# Side-chain changes in an antibody Fv modelled against a DUF7660 protein

The starting design was an antibody Fv, modelled with its heavy and light loops against a largely acidic surface of a DUF7660 domain-containing protein from Bacillaceae. All structures and binding changes described here were computational predictions, not experimental observations.

Target sequence: MEIESIKSKEELISFIDNLMDDLVTNQTEWENLTLGDYLEAIKGWVEDTNSLPSNPNWTTIAKILMAGKFYE

Starting design: VH: EVQLVESGGGVVQPGRSLRLSCAASEFTFNSGATHWVRQAPGKGLEWVALIKGAEGRQYYADSVKGRFTISRDNSKNTLYLQMNSLRAEDTAVYYCARRGKTNGVRRGGMGVWGQGTTVTVSS VL: EIVMTQSPAFMSATPGDKVNISCKASQDVLNFLNWYQQKPGEAAIFIIQEASTLLPGISPRFSGSGYGTDFTLTINNIESEDAAYYFCLQILNPPKTFGGGTKVEIK

Folding the sequences together gives this model.
């Protein structure tokens, strides 16, 4: 999944499909496995990161969703 | 503002146990991960363990798995590392680390560190 | 486990030099790569977040670049106060893993 290549609605849908498949097939690589932990990770990353543009775009949404998988 | 202070280090013989503490000025349930990191004399940094999430999910480096236990007491804002069956190679300065705001600056994961506590395992 | 390989392990620089420190990951870590500076007897200082974000209060002589597996810390116009040990850390997956470190000395 190439996050920086997500530039359209269609590419975001595909990214989410892949993320859903990843949750089923690679669950041991997910740090956040409850909805609460996932949302907490997203909040934490948005608080900490300085990489978000002033005007969010399709790539921004993909980055936020990926942060929910990995971030603390 | 997040501040971390480690304590509980000392000199112990191989095979013995020691419990380290990390007092946090701010530590909330579901507020990210908190880590132990160590540095042997003259060596690089080695990640040891983390605890995170509402359930207190734990992860360990292979070098300590089965011997060390990470835990926390959220009511005391304190992180612990129980170190059993200590070996000479566990000799290190131990740091706790987490995300948080310090000196007005928000720092991402493992961005805020304590000053460390020294563990020496020698016969 | 994701292995982080730093090079060089040691370097000596002259004030004013431009210095590059390499960090390579055995697997894709996206931009979840941090850089730390550690002076002798001190705790590490967080200098670069997420591959390229310079933290407030850190000299603008420092910069970071890279994505995926290949990362570089750059110190422009190096000064004597920059003598330190430098580490990369991947924060994508547990076990979180550090590079072996680069010791930088200033002549």
């Amino acid at each position: 999944m190439e996050i920086e290549s997500i530039k359209s609605k269609e590419e975001l849908i595909s990214f989410i499909d892949n993320l859903m498949d990843d949750l089923v097939t690679n669950q041991t690589e997910w740090e956040n496995l409850t909805l609460g932990d996932y949302l907490e990770a997203i909040k934490g990353w948005v608080e900490d990161t300085n990489s978000l543009p002033s005007n969010p775009n399709w790539t921004t949404i993909a980055k936020i969703l990926m942060a929910g998988k990995f971030y603390e | 503002e997040v501040q971390l202070v480690e304590s509980g280090g000392g000199v112990v013989q191989p095979g013995r146990s020691l419990r380290l503490s990390c007092a946090a000025s701010e530590f909330t349930f579901n507020s990210g991960a908190t880590h132990w990191v160590r540095q042997a004399p003259g060596k690089g940094l080695e990640w040891v363990a983390l605890i995170k999430g509402a359930e207190g999910r734990q992860y360990y480096a292979d070098s300590v798995k089965g011997r060390f236990t990470i835990s926390r007491d959220n009511s005391k804002n304190t992180l612990y590392l129980q170190m059993n069956s200590l070996r000479a190679e566990d000799t290190a300065v131990y740091y706790c680390a987490r995300r948080g705001k310090t000196n007005g600056v928000r720092r991402g994961g493992m961005g805020v560190w304590g000053q460390g506590t020294t563990v020496t395992v020698s016969s | 486990e994701i292995v982080m390989t730093q090079s060089p392990a040691f370097m000596s620089a002259t004030p004013g030099d431009k210095v590059n420190i390499s960090c390579k990951a055995s697997q894709d870590v996206l931009n979840f790569l941090n850089w730390y500076q550690q002076k002798p007897g001190e705790a590490a200082i967080f200098i670069i977040q997420e591959a390229s974000t310079l933290l407030p209060g850190i000299s603008p002589r420092f910069s970071g670049s890279g994505y995926g597996t290949d990362f570089t810390l750059t110190i422009n116009n190096i000064e004597s106060e920059d003598a330190a040990y430098y580490f990369c850390l991947q924060i994508l997956n547990p076990p979180k893993t550090f590079g072996g470190g680069t010791k930088v000395e200033i002549k």

Residues are numbered sequentially along each chain, not by an antibody scheme. Heavy K52, R57, R99 and R106 and light K96 formed salt bridges among target E31, D37, E47 and D48. Heavy A33 and H35 met the target's terminal E72, while light F32 and L92 lay against target F70. Each round was compared with the reference, the best design up to that point.

## Round 1: heavy A33G + light L92M

Heavy A33 had packed on target E72, and light L92 on target F70. In the model, the pair seemed to help, and it was carried forward. Glycine only grazed E72, methionine stayed on F70, and heavy K52 gained packing on E72. Removing a methyl group may have let neighbours settle closer, but neither change was tested alone.

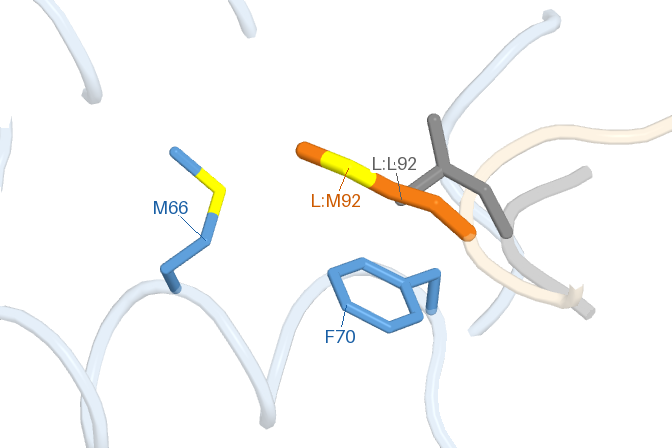
Light L92M beside target M66 and F70, with the old side chain gray, the new one orange and target residues blue, as in all close-ups. The close-ups each come from a single predicted structure, whose polar contacts are dashed; some don't hold up in repeat predictions, and the text doesn't count them.

## Round 2: heavy G108S + light T53S + light P94T

Heavy G108 had skimmed target D48 and Y71, light T53 had rested on target N50, and light P94 on target E29 and E31. In terms of predicted binding, this was a step backward. Heavy S108 packed on Y71, but light S53 left N50, and light T94 traded packing for a backbone hydrogen bond with E29. Losing the proline's packing and rigidity may have contributed.

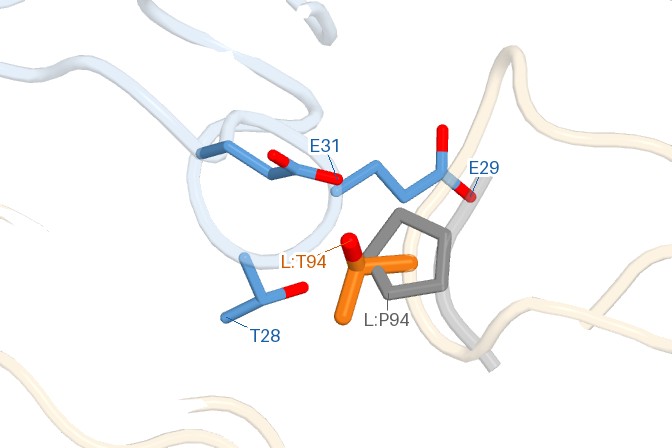
Light P94T with target T28, E29 and E31.

## Round 3: heavy R106K + light N93G

Heavy R106 had packed on target E47 and D48, forming a salt bridge with E47; light N93 had only brushed target E29 and K69. Carrying both changes, the Fv was predicted to bind worse than the reference. Lysine hardly reached the two acids, and glycine merely grazed target E31. Arginine's longer reach may have mattered, although the glycine could also have loosened its loop.

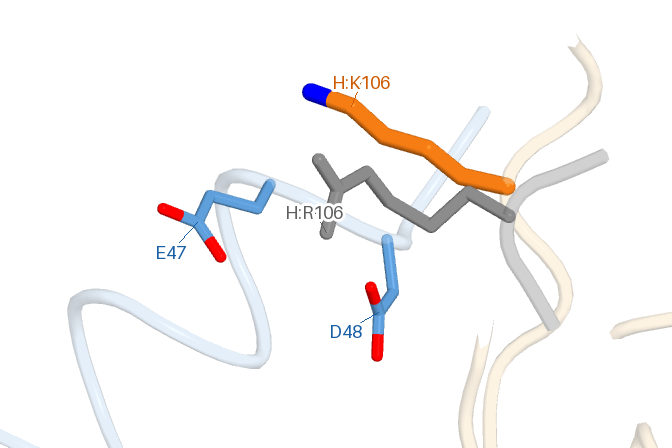
Heavy R106K with target E47 and D48.

## Round 4: light N93S

Light N93 lay at the fringe of target E29 and K69. Per the model, binding after N93S moved neither up nor down, and the reference was kept. Serine stayed loosely beside E29, suggesting that the amide had contributed little.

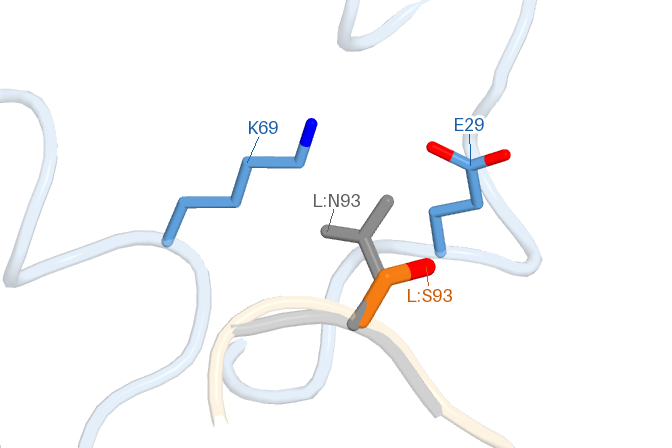
Light N93S with target E29 and K69.

## Round 5: heavy G109V

Heavy G109 had hydrogen-bonded to target Y71 through its backbone. Per the model, G109V probably boosted affinity, and the variant became the reference. Valine packed on target Y71 and E72, and heavy H35 also gained packing on E72. The branched nonpolar side chain plausibly filled space that glycine had left empty, outweighing the lost hydrogen bond.

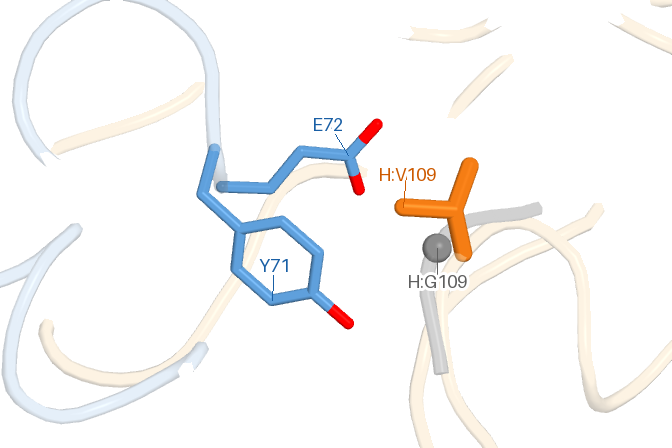
Heavy G109V with target Y71 and E72.

## Round 6: heavy G33Y

Heavy G33 had made only glancing contact with target E72. The change seemed to hurt predicted binding. Tyrosine hydrogen-bonded to target N32 and packed on E40 and E72, but heavy K52 lost its bond to target Y71, and heavy R99 its packing on Y71 and E72. The ring probably crowded out more useful contacts than it supplied.

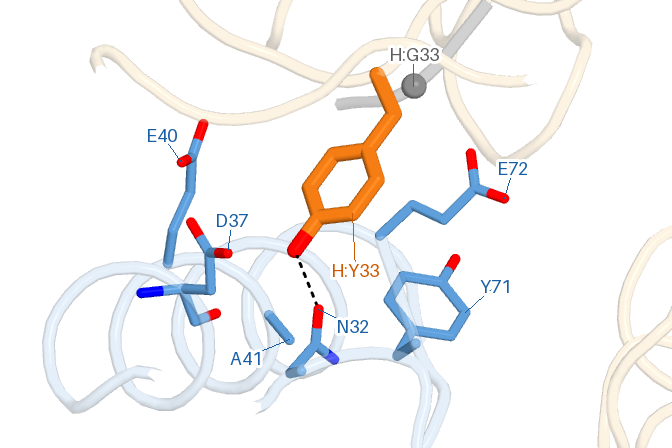
Heavy G33Y among target N32, D37, E40, A41, Y71 and E72.

## Round 7: heavy G108D + light F32Y + light I91R

Heavy G108 had sat loosely by target D48 and Y71. Light F32 had packed on target W45 and F70, and light I91 on F70 and Y71. In terms of modelled binding, the set fell behind the reference. Both light positions lost F70, while the aspartate gained nothing. More polar groups may have suited this aromatic patch poorly, and an acid near D48 risked repulsion.

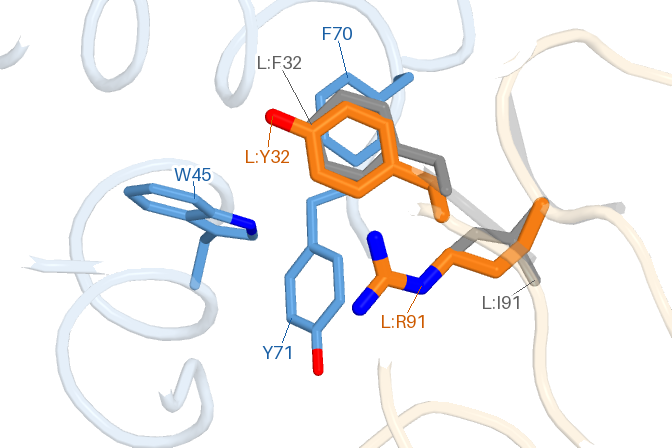
Light I91R and F32Y with target W45, F70 and Y71.

## Round 8: heavy T28I + heavy R57T + light N31D

Heavy R57 had formed a salt bridge with target D37; heavy T28 and light N31 had no lasting target contact. Carrying these changes, the Fv was predicted to bind better, and it became the reference. Heavy T57 held D37 by a hydrogen bond, light D31 formed a salt bridge with target K63, and heavy I28 remained unengaged. Nearby, heavy A54 gained a backbone bond to target E40, and light F32 packed on K63. The new charge pair was a plausible contributor, though no change was isolated.

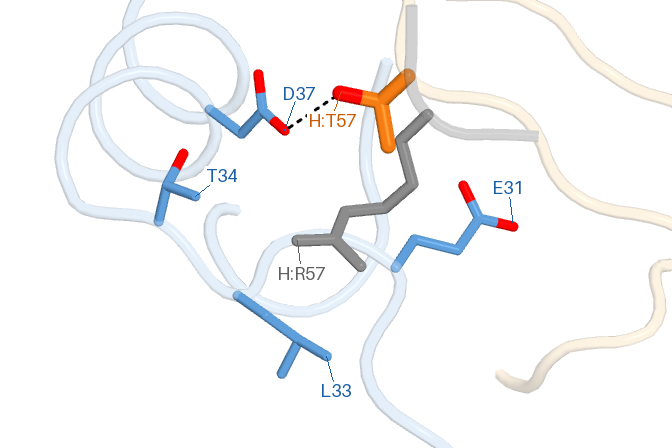
Heavy R57T with target E31, L33, T34 and D37.

## Round 9: light N93S

In the new reference, light N93 hydrogen-bonded to target E29. Per the model, binding after N93S stayed about level, and the change was not kept. Serine preserved the bond, so either small polar side chain apparently sufficed.

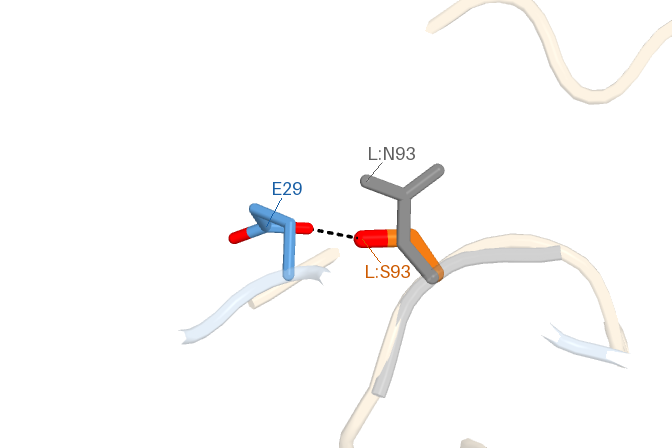
Light N93S with target E29.

## Round 10: heavy L50I + heavy G53A + light D28N

Heavy L50 had grazed target E31 and E72, and heavy G53 target E40; light D28 had no steady partner. Per the model, the set probably left affinity unaltered, and it was not adopted. Heavy I50 packed on E72 while heavy K52 stopped doing so, perhaps an even exchange. The other two positions stayed peripheral.

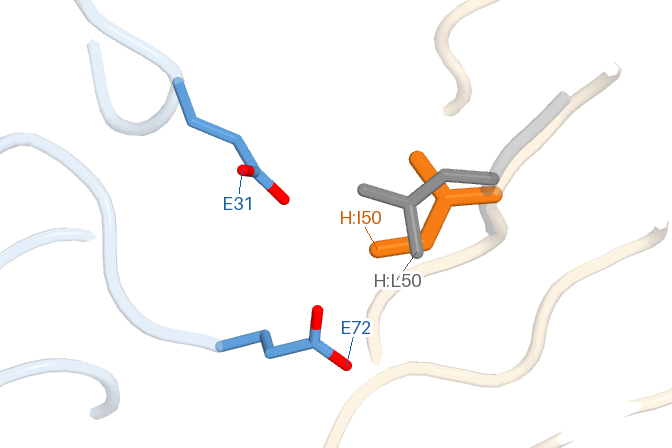
Heavy L50I with target E31 and E72.

## Round 11: heavy K101R

Heavy K101 had no persistent contact with the target. In the model, K101R seemed to do nothing, and the reference stood. Arginine found no partner either, consistent with a position outside the interface. Heavy K52 lost its salt bridge with target E31 at no evident cost.

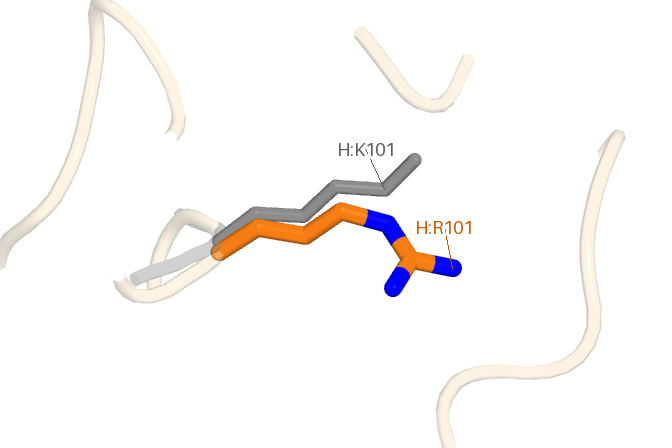
Heavy K101R, with no target residue close enough to be drawn.

## Round 12: heavy K101R + light Q49L

Heavy K101 was unengaged, while light Q49, in the framework, hydrogen-bonded to the backbone of target D48. In terms of predicted binding, the pair was neither a gain nor a loss, and it was set aside. Leucine could not make that bond. Either it was dispensable, or new hydrogen bonds, from heavy G32 to target E40 and light Y67 to target E4, compensated.

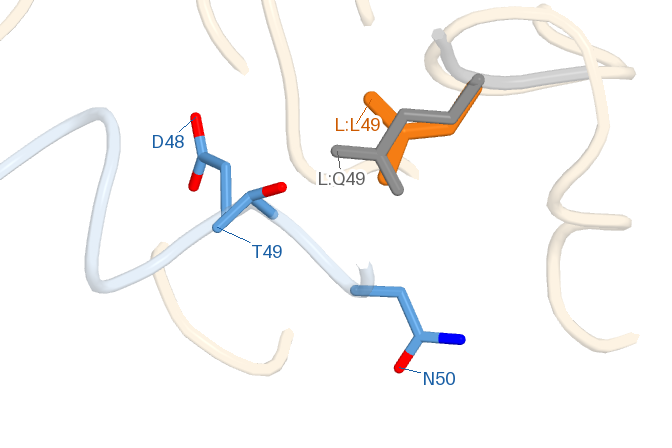
Light Q49L with target D48, T49 and N50.

## Round 13: heavy T102V + light T53S

Heavy T102 had hydrogen-bonded to and packed on target E47, and light T53 had rested on target N50. Carrying both changes, the Fv was predicted to bind like the reference, which was retained. Valine left E47 and serine scarcely reached N50, so both contacts were probably minor. This also made T53S a less likely cause of the decline in round 2.

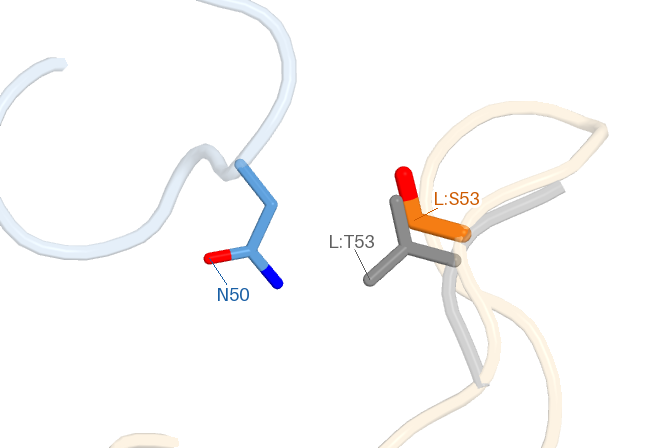
Light T53S with target N50.

## Round 14: heavy Y59T + light P94D

Heavy Y59 had packed on target E31 and hydrogen-bonded to its backbone; light P94 had packed on target E29 and E31. Per the model, binding moved downward. Threonine fell short of E31, while aspartate kept the packing and gained a backbone bond with E29 but brought negative charge close to E31. Heavy K52 also lost its salt bridge there. Both the missing ring and repulsion could have contributed.

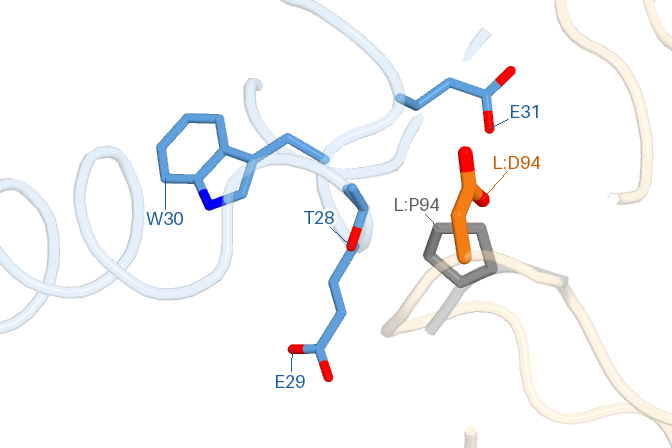
Light P94D with target T28, E29, W30 and E31.

## Round 15: heavy L50I + heavy G108N + light K96Y

Light K96 had formed salt bridges with target E31 and E72, whereas heavy L50 had only skirted those acids, and heavy G108 target D48 and Y71. Per the model, the set probably lowered affinity sharply. The complex could not be modelled reliably, so its contacts were unknown. As L50I had been tolerated in round 10, the likelier causes were loss of the bridging lysine or of the flexible glycine.

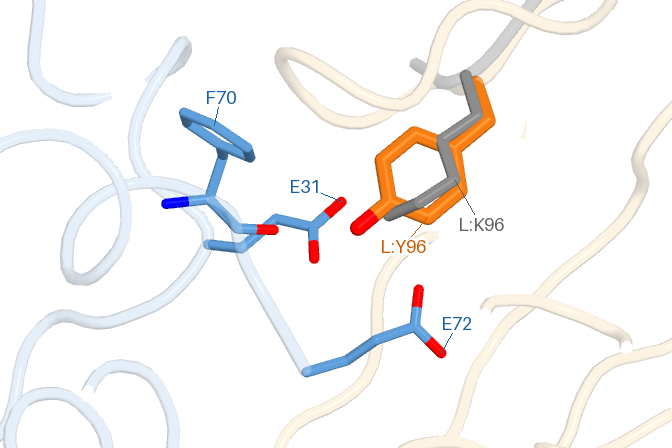
Light K96Y, laid onto the earlier design's pose, with target E31, F70 and E72.

## Round 16: heavy K52R + heavy G108V + light F32Y

Heavy K52 had formed a salt bridge with target E31, hydrogen-bonded to N32 and the Y71 backbone, and packed on E72. Heavy G108 had grazed target D48 and Y71, and light F32 had packed on target W45, K63 and F70. The set seemed to hurt predicted binding severely. Arginine shifted its salt bridges to target D37 and E40 and lost the Y71 bond, while heavy A54 and T57 lost their bonds to those acids. Tyrosine left K63, and valine gained nothing. The larger cation may have disrupted the network, but its share was unresolved.

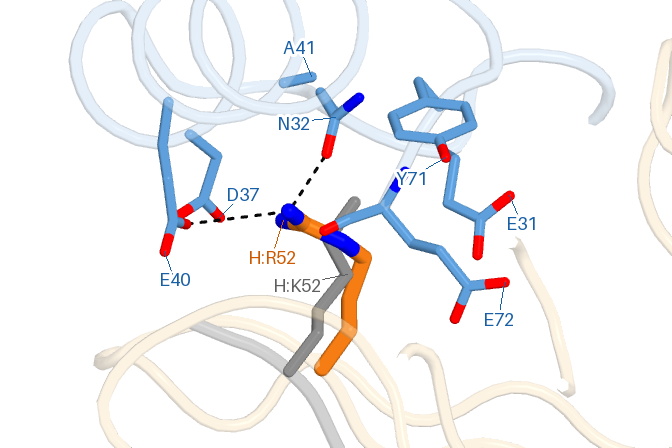
Heavy K52R among target E31, N32, D37, E40, A41, Y71 and E72.

## Round 17: heavy G32D + heavy K52V + heavy R107L

Heavy G32 had brushed target E72, and heavy K52 had linked target E31, N32, Y71 and E72. Heavy R107 had packed on target D48 and hydrogen-bonded to its backbone. In terms of computed binding, this was a step back from the reference. Aspartate sat near the like-charged target E40, valine kept only E72, and leucine hardly met D48. Removing two positive charges and adding a negative one probably suited this acidic surface poorly.

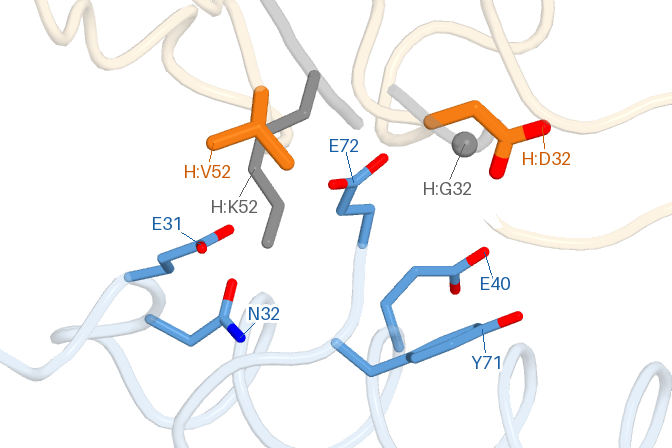
Heavy K52V and G32D with target E31, N32, E40, Y71 and E72.

## Round 18: heavy H35K + light E50Q + light M92F

Heavy H35 had packed on and hydrogen-bonded to target E72, light E50 had hydrogen-bonded to target W45 and T49, and light M92 had packed on target F70. Carrying these changes, the Fv was predicted to bind far worse. Lysine formed a salt bridge with E72 and phenylalanine packed on target M66 and F70, but glutamine lost W45. Heavy A54, T57 and Y59 also lost contacts. The pose may have shifted, though the local contacts did not explain so large a drop.

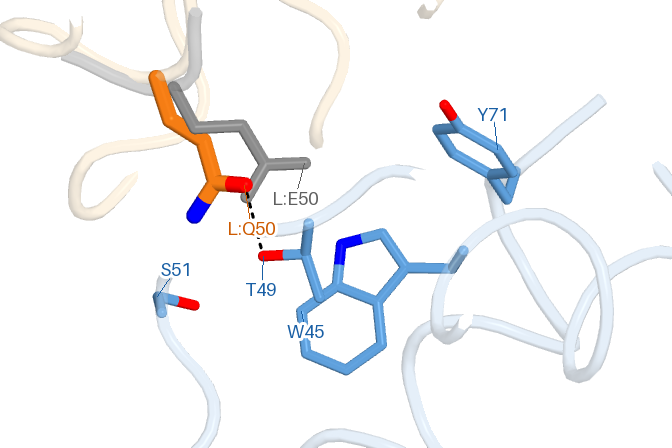
Light E50Q with target W45, T49, S51 and Y71.

## The best design and what the predictions favored

The round 8 reference was the best overall, with a confidently modelled interface and predicted binding far better than the start. It carried heavy T28I + A33G + R57T + G109V and light N31D + L92M.

Final design: VH: EVQLVESGGGVVQPGRSLRLSCAASEFIFNSGGTHWVRQAPGKGLEWVALIKGAEGTQYYADSVKGRFTISRDNSKNTLYLQMNSLRAEDTAVYYCARRGKTNGVRRGVMGVWGQGTTVTVSS VL: EIVMTQSPAFMSATPGDKVNISCKASQDVLDFLNWYQQKPGEAAIFIIQEASTLLPGISPRFSGSGYGTDFTLTINNIESEDAAYYFCLQIMNPPKTFGGGTKVEIK

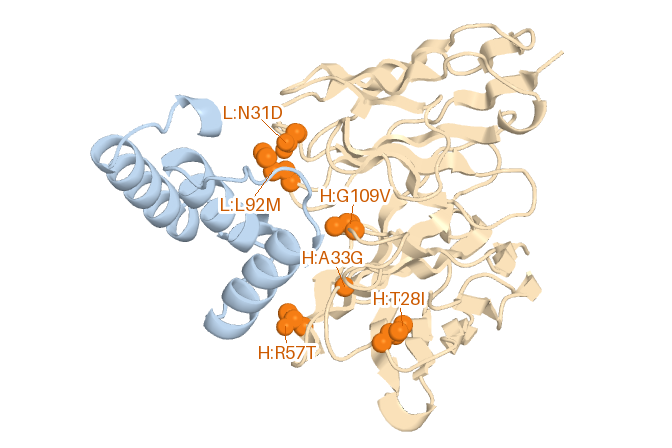
The final complex, with the target pale blue, the Fv pale orange and side chains that differ from the start as orange spheres.

The predictions favored nonpolar packing around target W45, F70 and Y71, supplied by light F32, I91 and M92 and heavy V109. That valine was the only gain traced to a single change. Around this patch they favored matched charges: heavy K52 and light K96 at target E31 and E72, heavy R99 at E47 and D48, and light D31 at K63. The best design also kept arginines at heavy 106 and 107, hydrogen bonds from heavy H35, T57 and Y59 and light E50, and light P94 against target E29 and E31. Heavy 101 and light 93 tolerated conservative changes.

The predictions disfavored a bulky ring at heavy 33. On weaker evidence from combined changes, they also disfavored new acids beside target E31, E40 or D48, tyrosine at light 32, and replacement of heavy K52, heavy G108, light P94 or light K96. Added contacts, even salt bridges, did not improve predicted binding reliably when neighbouring contacts gave way.